A minibinder against a DUF3303 domain-containing protein

The target was a DUF3303 domain-containing protein.

Target sequence: MGKYLVLWEVDWTKIPIDRKERGIGWNGLVALVKKDIQEGITKDWGAFAGETNGYSIMEASEVELGKALQKYVPFTKFDIKAIATVDQVQEVIDDLKK

Starting binder sequence: MSEEEAERVRRAKRLLYELLTRLAEENGGDLNAAVYFEEAKKISDFAEARGLTPEDVDEVIDEFIEDR

Predicted starting complex, target first:
Amino acid sequence: MGKYLVLWEVDWTKIPIDRKERGIGWNGLVALVKKDIQEGITKDWGAFAGETNGYSIMEASEVELGKALQKYVPFTKFDIKAIATVDQVQEVIDDLKK
Amino acid sequence: MSEEEAERVRRAKRLLYELLTRLAEENGGDLNAAVYFEEAKKISDFAEARGLTPEDVDEVIDEFIEDR
């Protein structure tokens, strides 16, 4: 079980030119995100500067994370950073004191 | 809205839900972005033909995903 910063970006070349179609696609994507939030794997989510990229905070095993993100591939690309919590950082600090 | 109009909208929403079910099966499962981006034209055309508003479509998609 780990905590991750997930930087997401939708491939704009796969977004429909038609405005109504684009709205349907984005609504579907956001509805999938809402489900992840309801199920607890996603703790926070946000879009930067618009709807083409943003972040989420996810808590899962590496396998659970990979499975959860597959429903967005290939429309969404991910850059994922593992997060050390304050308690985990304290454990490293405590090791330094030995 | 009359009760008859409300029933027509509910029936149209049910038919849209059934369309989403078939599209998801054709695109590898229930919870993936392909249904909504690649099939957006089919969804839009289906909804317009039956008088559903964009808000109606959003509600059906939200419900479909929540059920999965």
């Amino acid at each position: 079980m780990g905590k991750y910063l997930v930087l997401w970006e939708v491939d704009w070349t796969k977004i429909p030119i038609d405005r109504k179609e684009r709205g349907i696609g984005w609504n579907g994507l956001v509805a999938l995100v809402k489900k992840d939030i309801q199920e607890g794997i996603t703790k926070d989510w946000g879009a930067f500067a618009g709807e083409t990229n943003g972040y989420s905070i996810m808590e899962a095993s590496e396998v659970e994370l990979g499975k959860a993100l597959q429903k967005y591939v290939p429309f969404t690309k991910f850059d994922i950073k593992a997060i050390a919590t304050v308690d985990q950082v304290q454990e490293v600090i405590d090791d330094l004191k030995k | 809205m009359s009760e008859e109009e409300a029933e027509r909208v509910r029936r149209a929403k049910r038919l849209l839900y059934e369309l989403l079910t078939r599209l998801a099966e054709e695109n590898g499962g229930d919870l993936n972005a392909a249904v909504y981006f690649e099939e957006a034209k089919k969804i839009s055309d289906f909804a317009e033909a039956r008088g559903l508003t964009p808000e109606d479509v959003d509600e059906v998609i939200d419900e479909f995903i929540e059920d999965r």

All structures and binding outcomes here were computer predictions based on a modelled interface, not measurements.

The first mutant combined R8E and Y36F, and computed binding stayed about level with the starting design, which remained the template. Binder position 8, in helix 1, made no steady target contact with either charge. In helix 2, Y36 had lain against target G25 and G28, whereas F36 lay against G28 alone. Glycines leave room for a flat ring to approach a helix backbone, and the hydroxyl appeared dispensable.

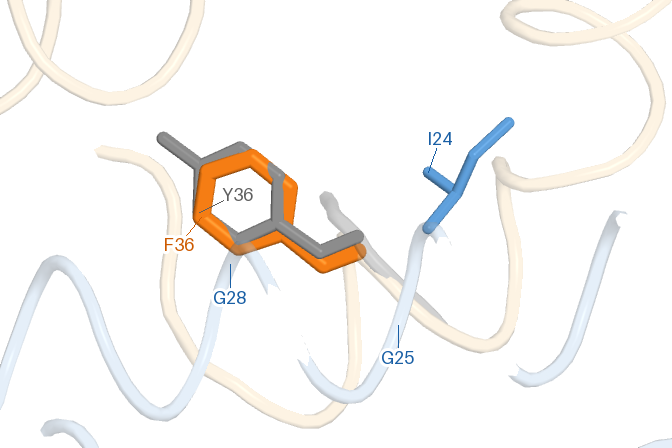
Y36F beside target I24, G25 and G28, with the old side chain in gray, the new one in orange and target residues in blue. Only one of the repeated predictions is pictured each time, with dashes for its possible hydrogen bonds; the discussion ignores those that don't recur across predictions.

F37L, I61V and I65L together were predicted to weaken binding greatly. The model could not place this mutant reliably. In the template, binder F37 had nestled among target P16, G25, W26, L29 and F75, while in helix 3, I61 had skimmed the target and I65 had covered its G28, A31, L32 and K35. Leucine may have filled the hydrophobic pocket less well than a ring, though either helix 3 substitution could have contributed.

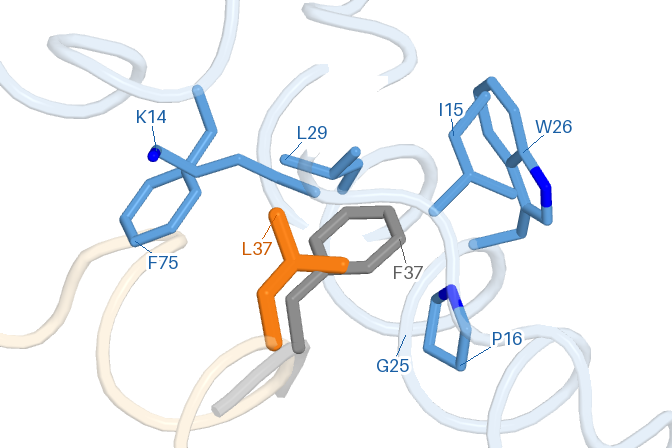
F37L among target I15, P16, G25, W26, L29 and F75.

With F37M, I43A and D58A, computed binding fell sharply, and no dependable complex emerged. The pocket ring was replaced by a flexible chain, while the binder side chains that had met target I24 (I43) and N27 (D58) were cut to methyl groups. Loss of the aromatic was again a plausible cause, but it was not tested alone.

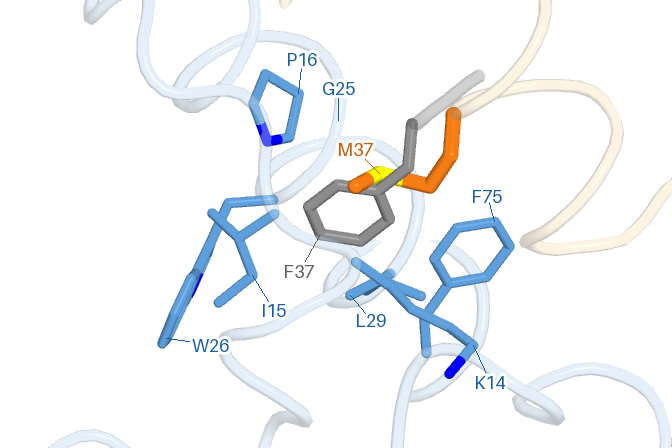
F37M with target P16, G25, W26, L29 and F75 around it.

The mutant carrying Y36F and I65V ranked better and became the template. Binder F36 again rested on target G28 without reaching G25. The shorter V65 gave up target G28 but kept A31, L32 and K35, and binder D62 gained a salt bridge to target K34. Since Y36F had made little difference alongside R8E, valine was the likelier contributor, perhaps by letting helix 3 settle more favorably.

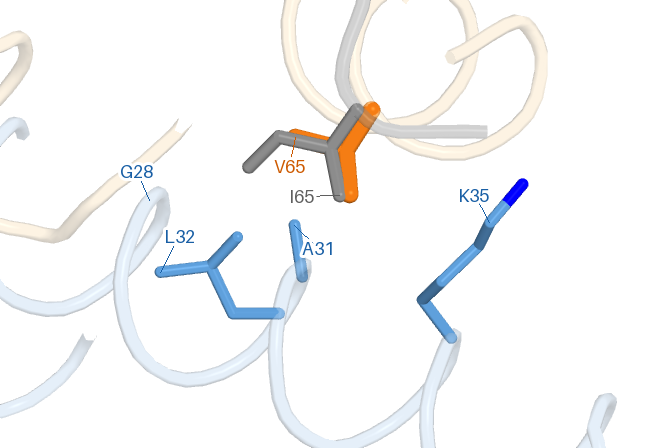
I65V facing target G28, A31, L32 and K35.

E48D with D56N was expected to be a much weaker binder, and its position on the target was uncertain. Binder E48, in helix 2, had formed a salt bridge with target K20, whereas D56 in helix 3 had no steady contact. Aspartate keeps the charge but is one carbon shorter, so it may have fallen short of the lysine. An indirect effect of neutralizing D56 was also possible.

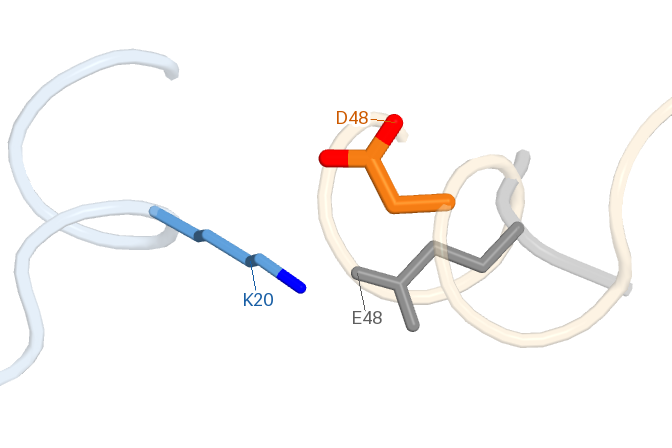
E48D near target K20, with the mutant laid onto the template's pose.

Next came F36M and I61M, which ranked far worse. Binder M36 touched target L32 as well as G28, and M61 leaned on G28 where isoleucine had only grazed the surface. Binder A33 also gained target Y72, and the backbone of binder R68 hydrogen-bonded to target K35. However, binder A34 lost target F75, and binder F37 lost target I15. The flexible methionines may have shifted helix 2 at the pocket's expense.

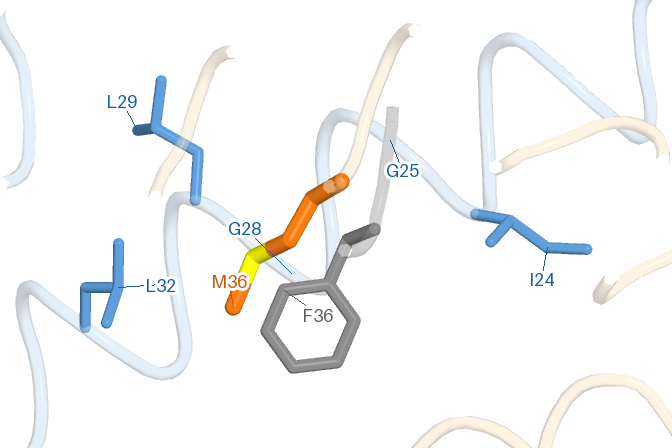
F36M alongside target I24, G25, G28, L29 and L32.

Computed binding went up substantially with K41R, D58A and R68N, and all three were carried forward. In helix 2, K41 had simply rested against target E21, but R41 added salt bridges to both D18 and E21. Arginine's broad guanidinium group is well suited to spanning neighboring carboxylates. Binder A58 gave up the aspartate's hydrogen bond to target N27, which binder I61 now contacted. A backbone hydrogen bond to target K35 passed from binder E66 to N68, and binder A33 gained target L29.

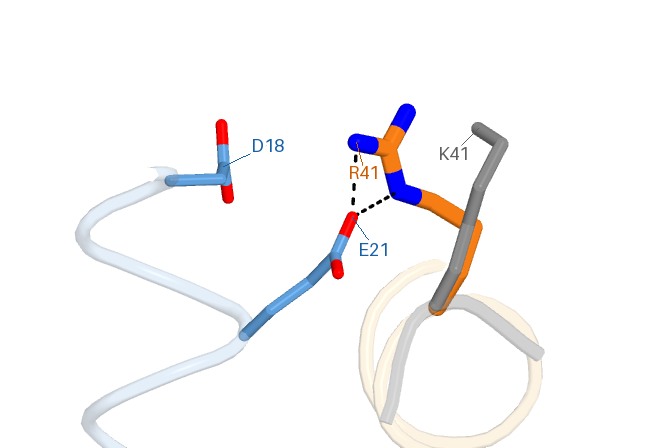
K41R opposite target D18 and E21.

Reverting two of those positions, with R41K and A58D, was predicted to weaken binding. Binder D58 recovered its hydrogen bond to target N27, but K41 made neither of the arginine's salt bridges, and binder A33 lost target L29. The R41 and A58 pair therefore mattered, most plausibly through the arginine, and was retained.

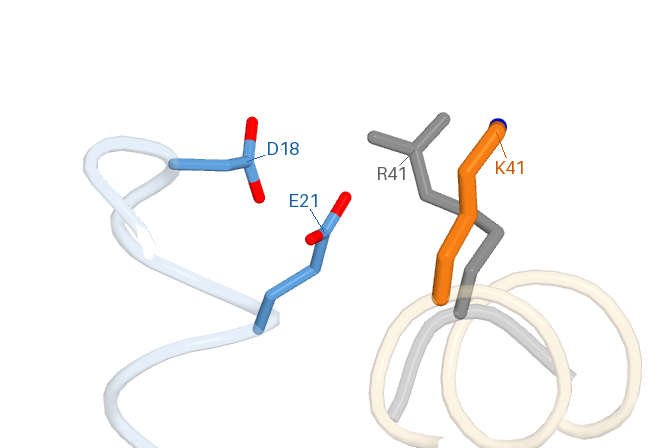
R41K next to target D18 and E21.

N32D and S44A left the ranking essentially unchanged and were not adopted. Binder residue 32, in the loop before helix 2, sat against target K71 as either asparagine or aspartate, and the added charge produced no salt bridge. Binder residue 44 only brushed target K20 and I24, with or without its hydroxyl.

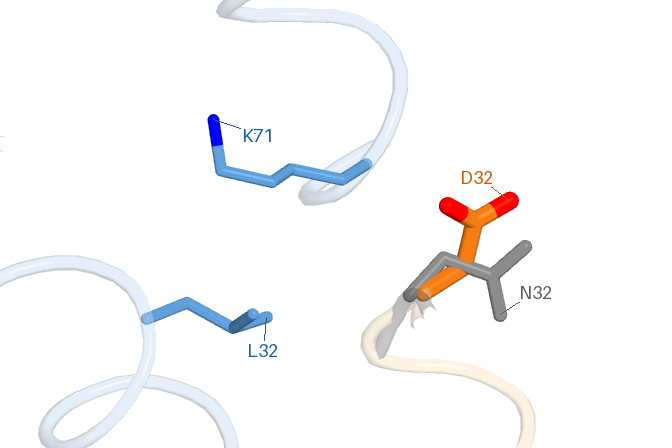
N32D close to target L32 and K71.

A mutant with F37V, A40K, R41T and I61D ranked far worse, and the model found no convincing way to dock it. It shrank the pocket ring, put a long lysine where binder A40 had fitted against target E21 and I24, and removed the arginine that paired with target D18 and E21. It also charged the binder residue lying against target N27. Any of these could have been damaging.

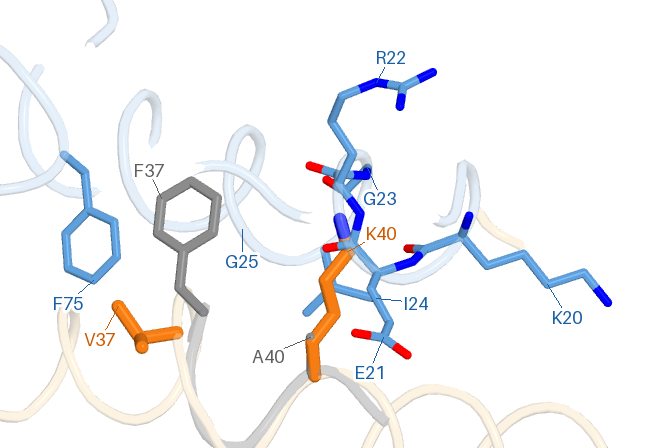
F37V and A40K near target E21, I24, G25 and F75, with the mutant superimposed on the template's pose.

A34N, F36H, I43Q and A58Q were predicted to weaken binding severely, leaving the binding mode unresolved. In the template, binder A34, F36 and I43 had met target F75, G28 and I24, respectively, and A58 had been at the fringe of target N27. All four became more polar, which probably suited the largely nonpolar surface poorly, since burying polar groups without partners is costly.

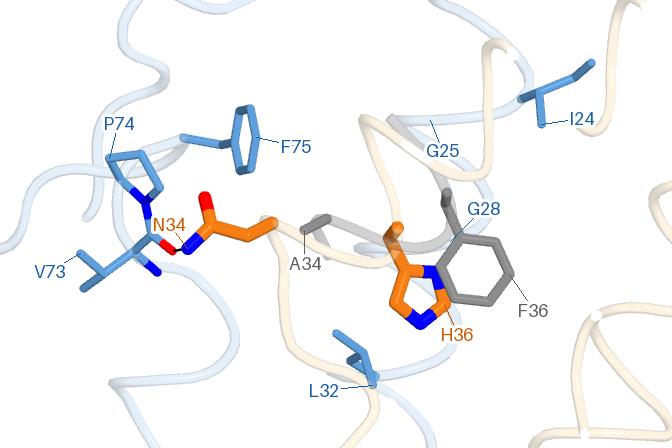
F36H and A34N with target I24, G25, G28, L32, P74 and F75.

Computed binding dropped steeply for L31F, A33L and F36S. Binder F31 lost the leucine's faint loop contacts. Binder A33 had touched target L29 and F75 and shared a backbone hydrogen bond with K71, but L33 kept only F75. Binder S36 met target F75 instead of G28, binder F37 reached target R22, and binder R41 lost its salt bridges. This suggested that helix 2 had shifted, perhaps through crowding at 33 or loss of the ring at 36.

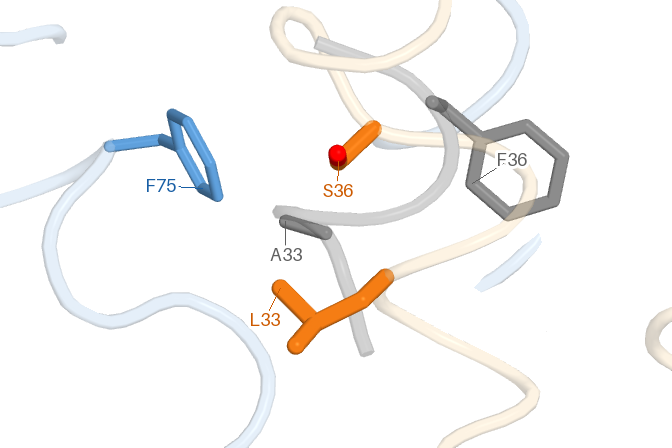
A33L and F36S by target F75, with the old binder laid onto the new pose.

F37W with A40G was expected to bind about as well as the template, which was kept. The larger binder W37 held target I15, P16, G25, W26 and F75, added V10 and R22, and lost L29. Binder G40 largely withdrew from target E21 and I24, while binder A33 traded target L29 and F75 for Y72. The pocket thus accepted another aromatic, at least with glycine one helical turn away, but without a net gain.

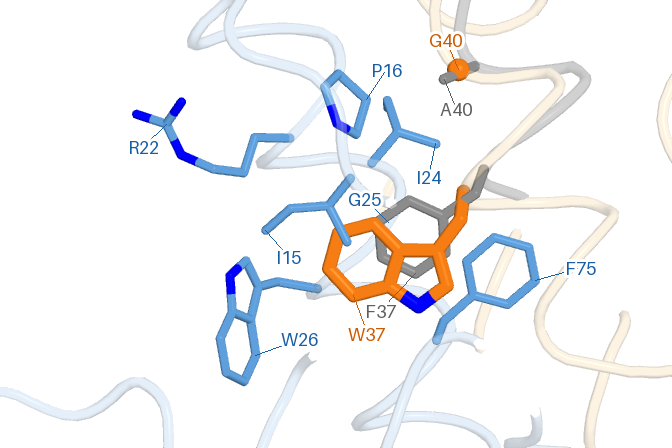
F37W and A40G amid target I15, P16, R22, I24, G25, W26 and F75.

The combination of F36Q, R41H and S44W ranked much worse and gave no trustworthy bound structure. Glutamine replaced the ring over target G28, and the shorter, mostly neutral histidine was unlikely to sustain salt bridges to target D18 and E21. Tryptophan may also have been too bulky where serine had just reached target K20 and I24.

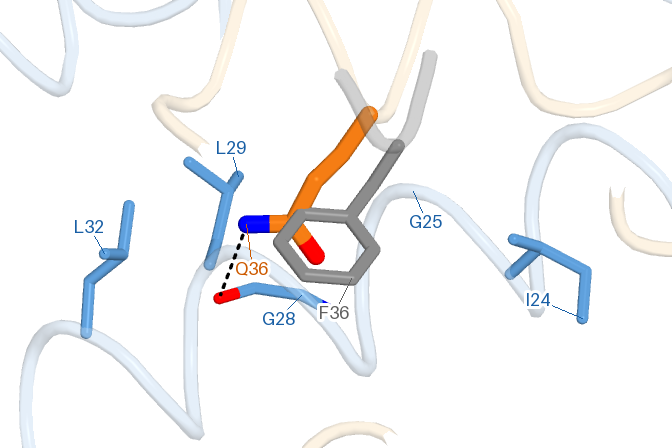
F36Q across from target I24, G25, G28, L29 and L32.

Pairing N32D with E55D made no appreciable difference to computed binding, and the template stood. Binder D32 again lay against target K71 without a salt bridge, and binder position 55 in helix 3 stayed clear of the target. A negative charge at 32 again seemed tolerated but unhelpful.

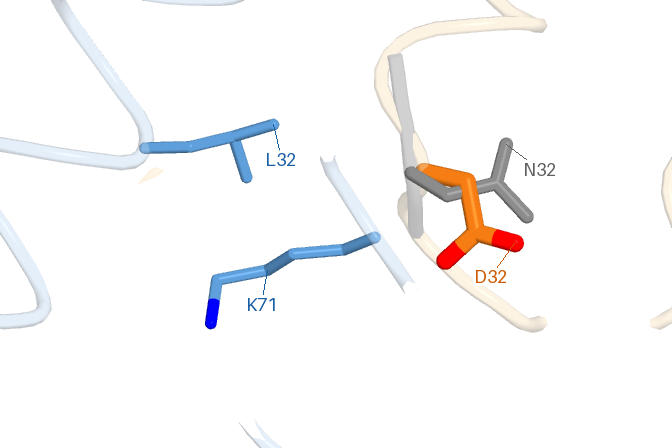
N32D beside target L32 and K71.

L31H, A40Q and I61V made for a far weaker predicted binder, with no well-defined placement. Binder L31 had been marginal to the interface, and I61 had contacted target N27. Binder A40 had fitted closely against target E21 and I24, so glutamine may have held the helices apart, although I61V had also appeared in an earlier low-ranking mutant.

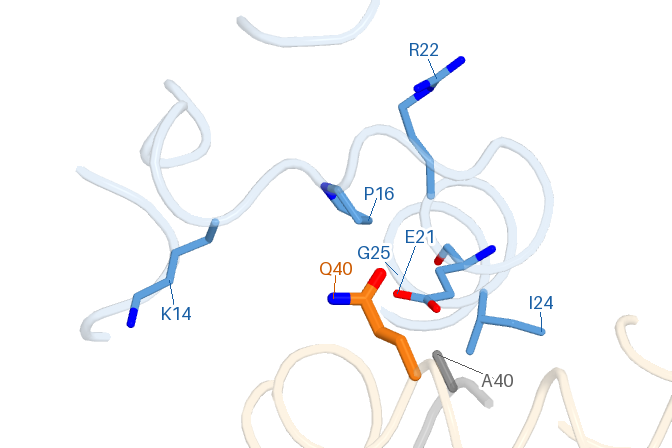
A40Q near target P16, E21, R22, I24 and G25.

With A24L, A34S, S44A and E66Q, computed binding went up, and this mutant became the template. In helix 3, Q66 kept the glutamate's hydrogen bond to target Q38 and also settled against K35, while binder N68 lost its backbone bond to that lysine. Binder S34 had less contact with target F75 than alanine had, A44 remained peripheral, and L24 in helix 1 had no steady target contact. Q66 offered the only new contact, but the gain could not be assigned to one substitution.

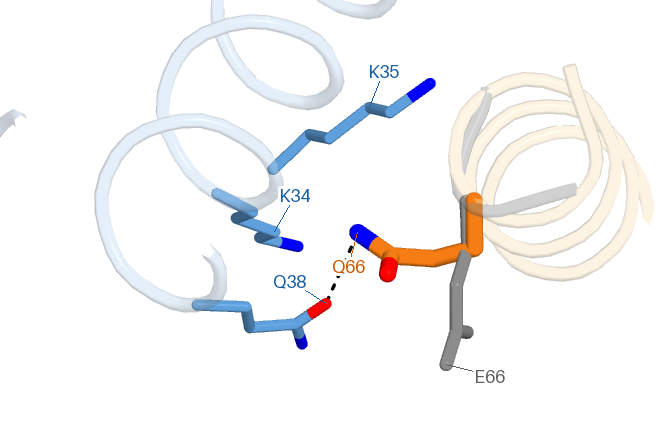
E66Q with target K34, K35 and Q38.

F36Y, R41L, I43W and E48Q sent computed binding far down, and the complex could not be modelled with confidence. Tyrosine at binder position 36 had been tolerated in the starting design. Likelier causes were the loss of the charges that paired R41 with target D18 and E21 and E48 with target K20, or the bulk of tryptophan against target I24.

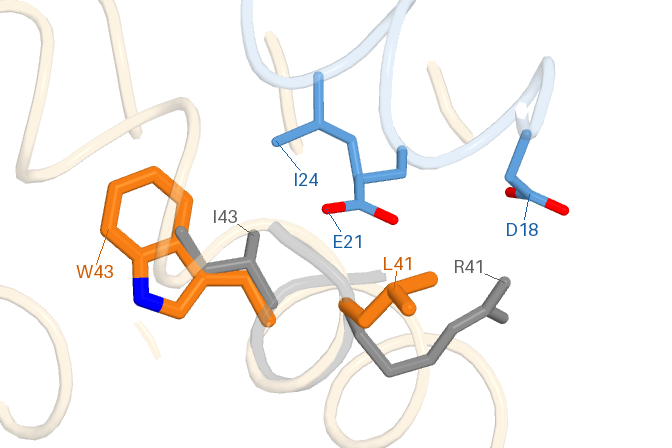
R41L and I43W facing target D18, E21 and I24.

A33G, F36I and A40I were predicted to weaken binding markedly. Binder G33 kept the backbone hydrogen bond with target K71 but lost F75, and I36 contacted target I24 instead of G28. Binder I40 still met target E21 and I24, yet the salt bridges from binder R41 to target D18 and from binder E48 to target K20 disappeared. The branched side chains may have pushed that stretch of helix 2 away.

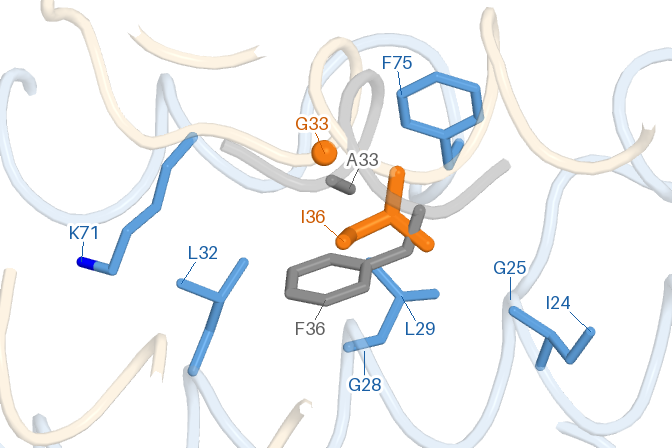
A33G and F36I near target I24, G28, L29, K71 and F75.

The best design overall carried A24L, A34S, Y36F, K41R, S44A, D58A, I65V, E66Q and R68N. It ranked far better than the start, and its interface was predicted with confidence.

Final binder sequence: MSEEEAERVRRAKRLLYELLTRLLEENGGDLNASVFFEEARKIADFAEARGLTPEDVAEVIDEFVQDN

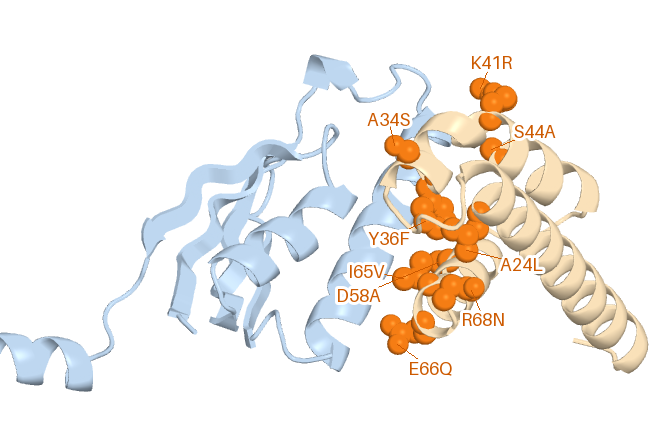
The final complex, with the target in pale blue, the binder in pale orange and side chains that differ from the start as orange spheres.

The predictions favored an interface built on binder helix 2, with an aromatic at 37 in the pocket formed by target I15, P16, G25, W26, L29 and F75, and phenylalanine or tyrosine at 36 over target G28. They favored small residues flanking these rings: alanine at 33, against target F75 and backbone-bonded to K71, and alanine at 40, against target E21 and I24. Further along, the preferred binder had arginine at 41 for target D18 and E21, isoleucine at 43 for target I24, and glutamate at 48 for target K20. Helix 3 supported this with I61 on target N27, D62 paired with target K34, a compact V65 against target A31, L32 and K35, and Q66 bonded to target Q38.

The substitutions to avoid, judged from mutants that all carried several at once, were nonaromatic residues at binder position 37, replacements at 36 other than phenylalanine or tyrosine, bulk at 33 or 40, polar groups on the nonpolar contact face, and shortened or neutralized side chains at 41 and 48.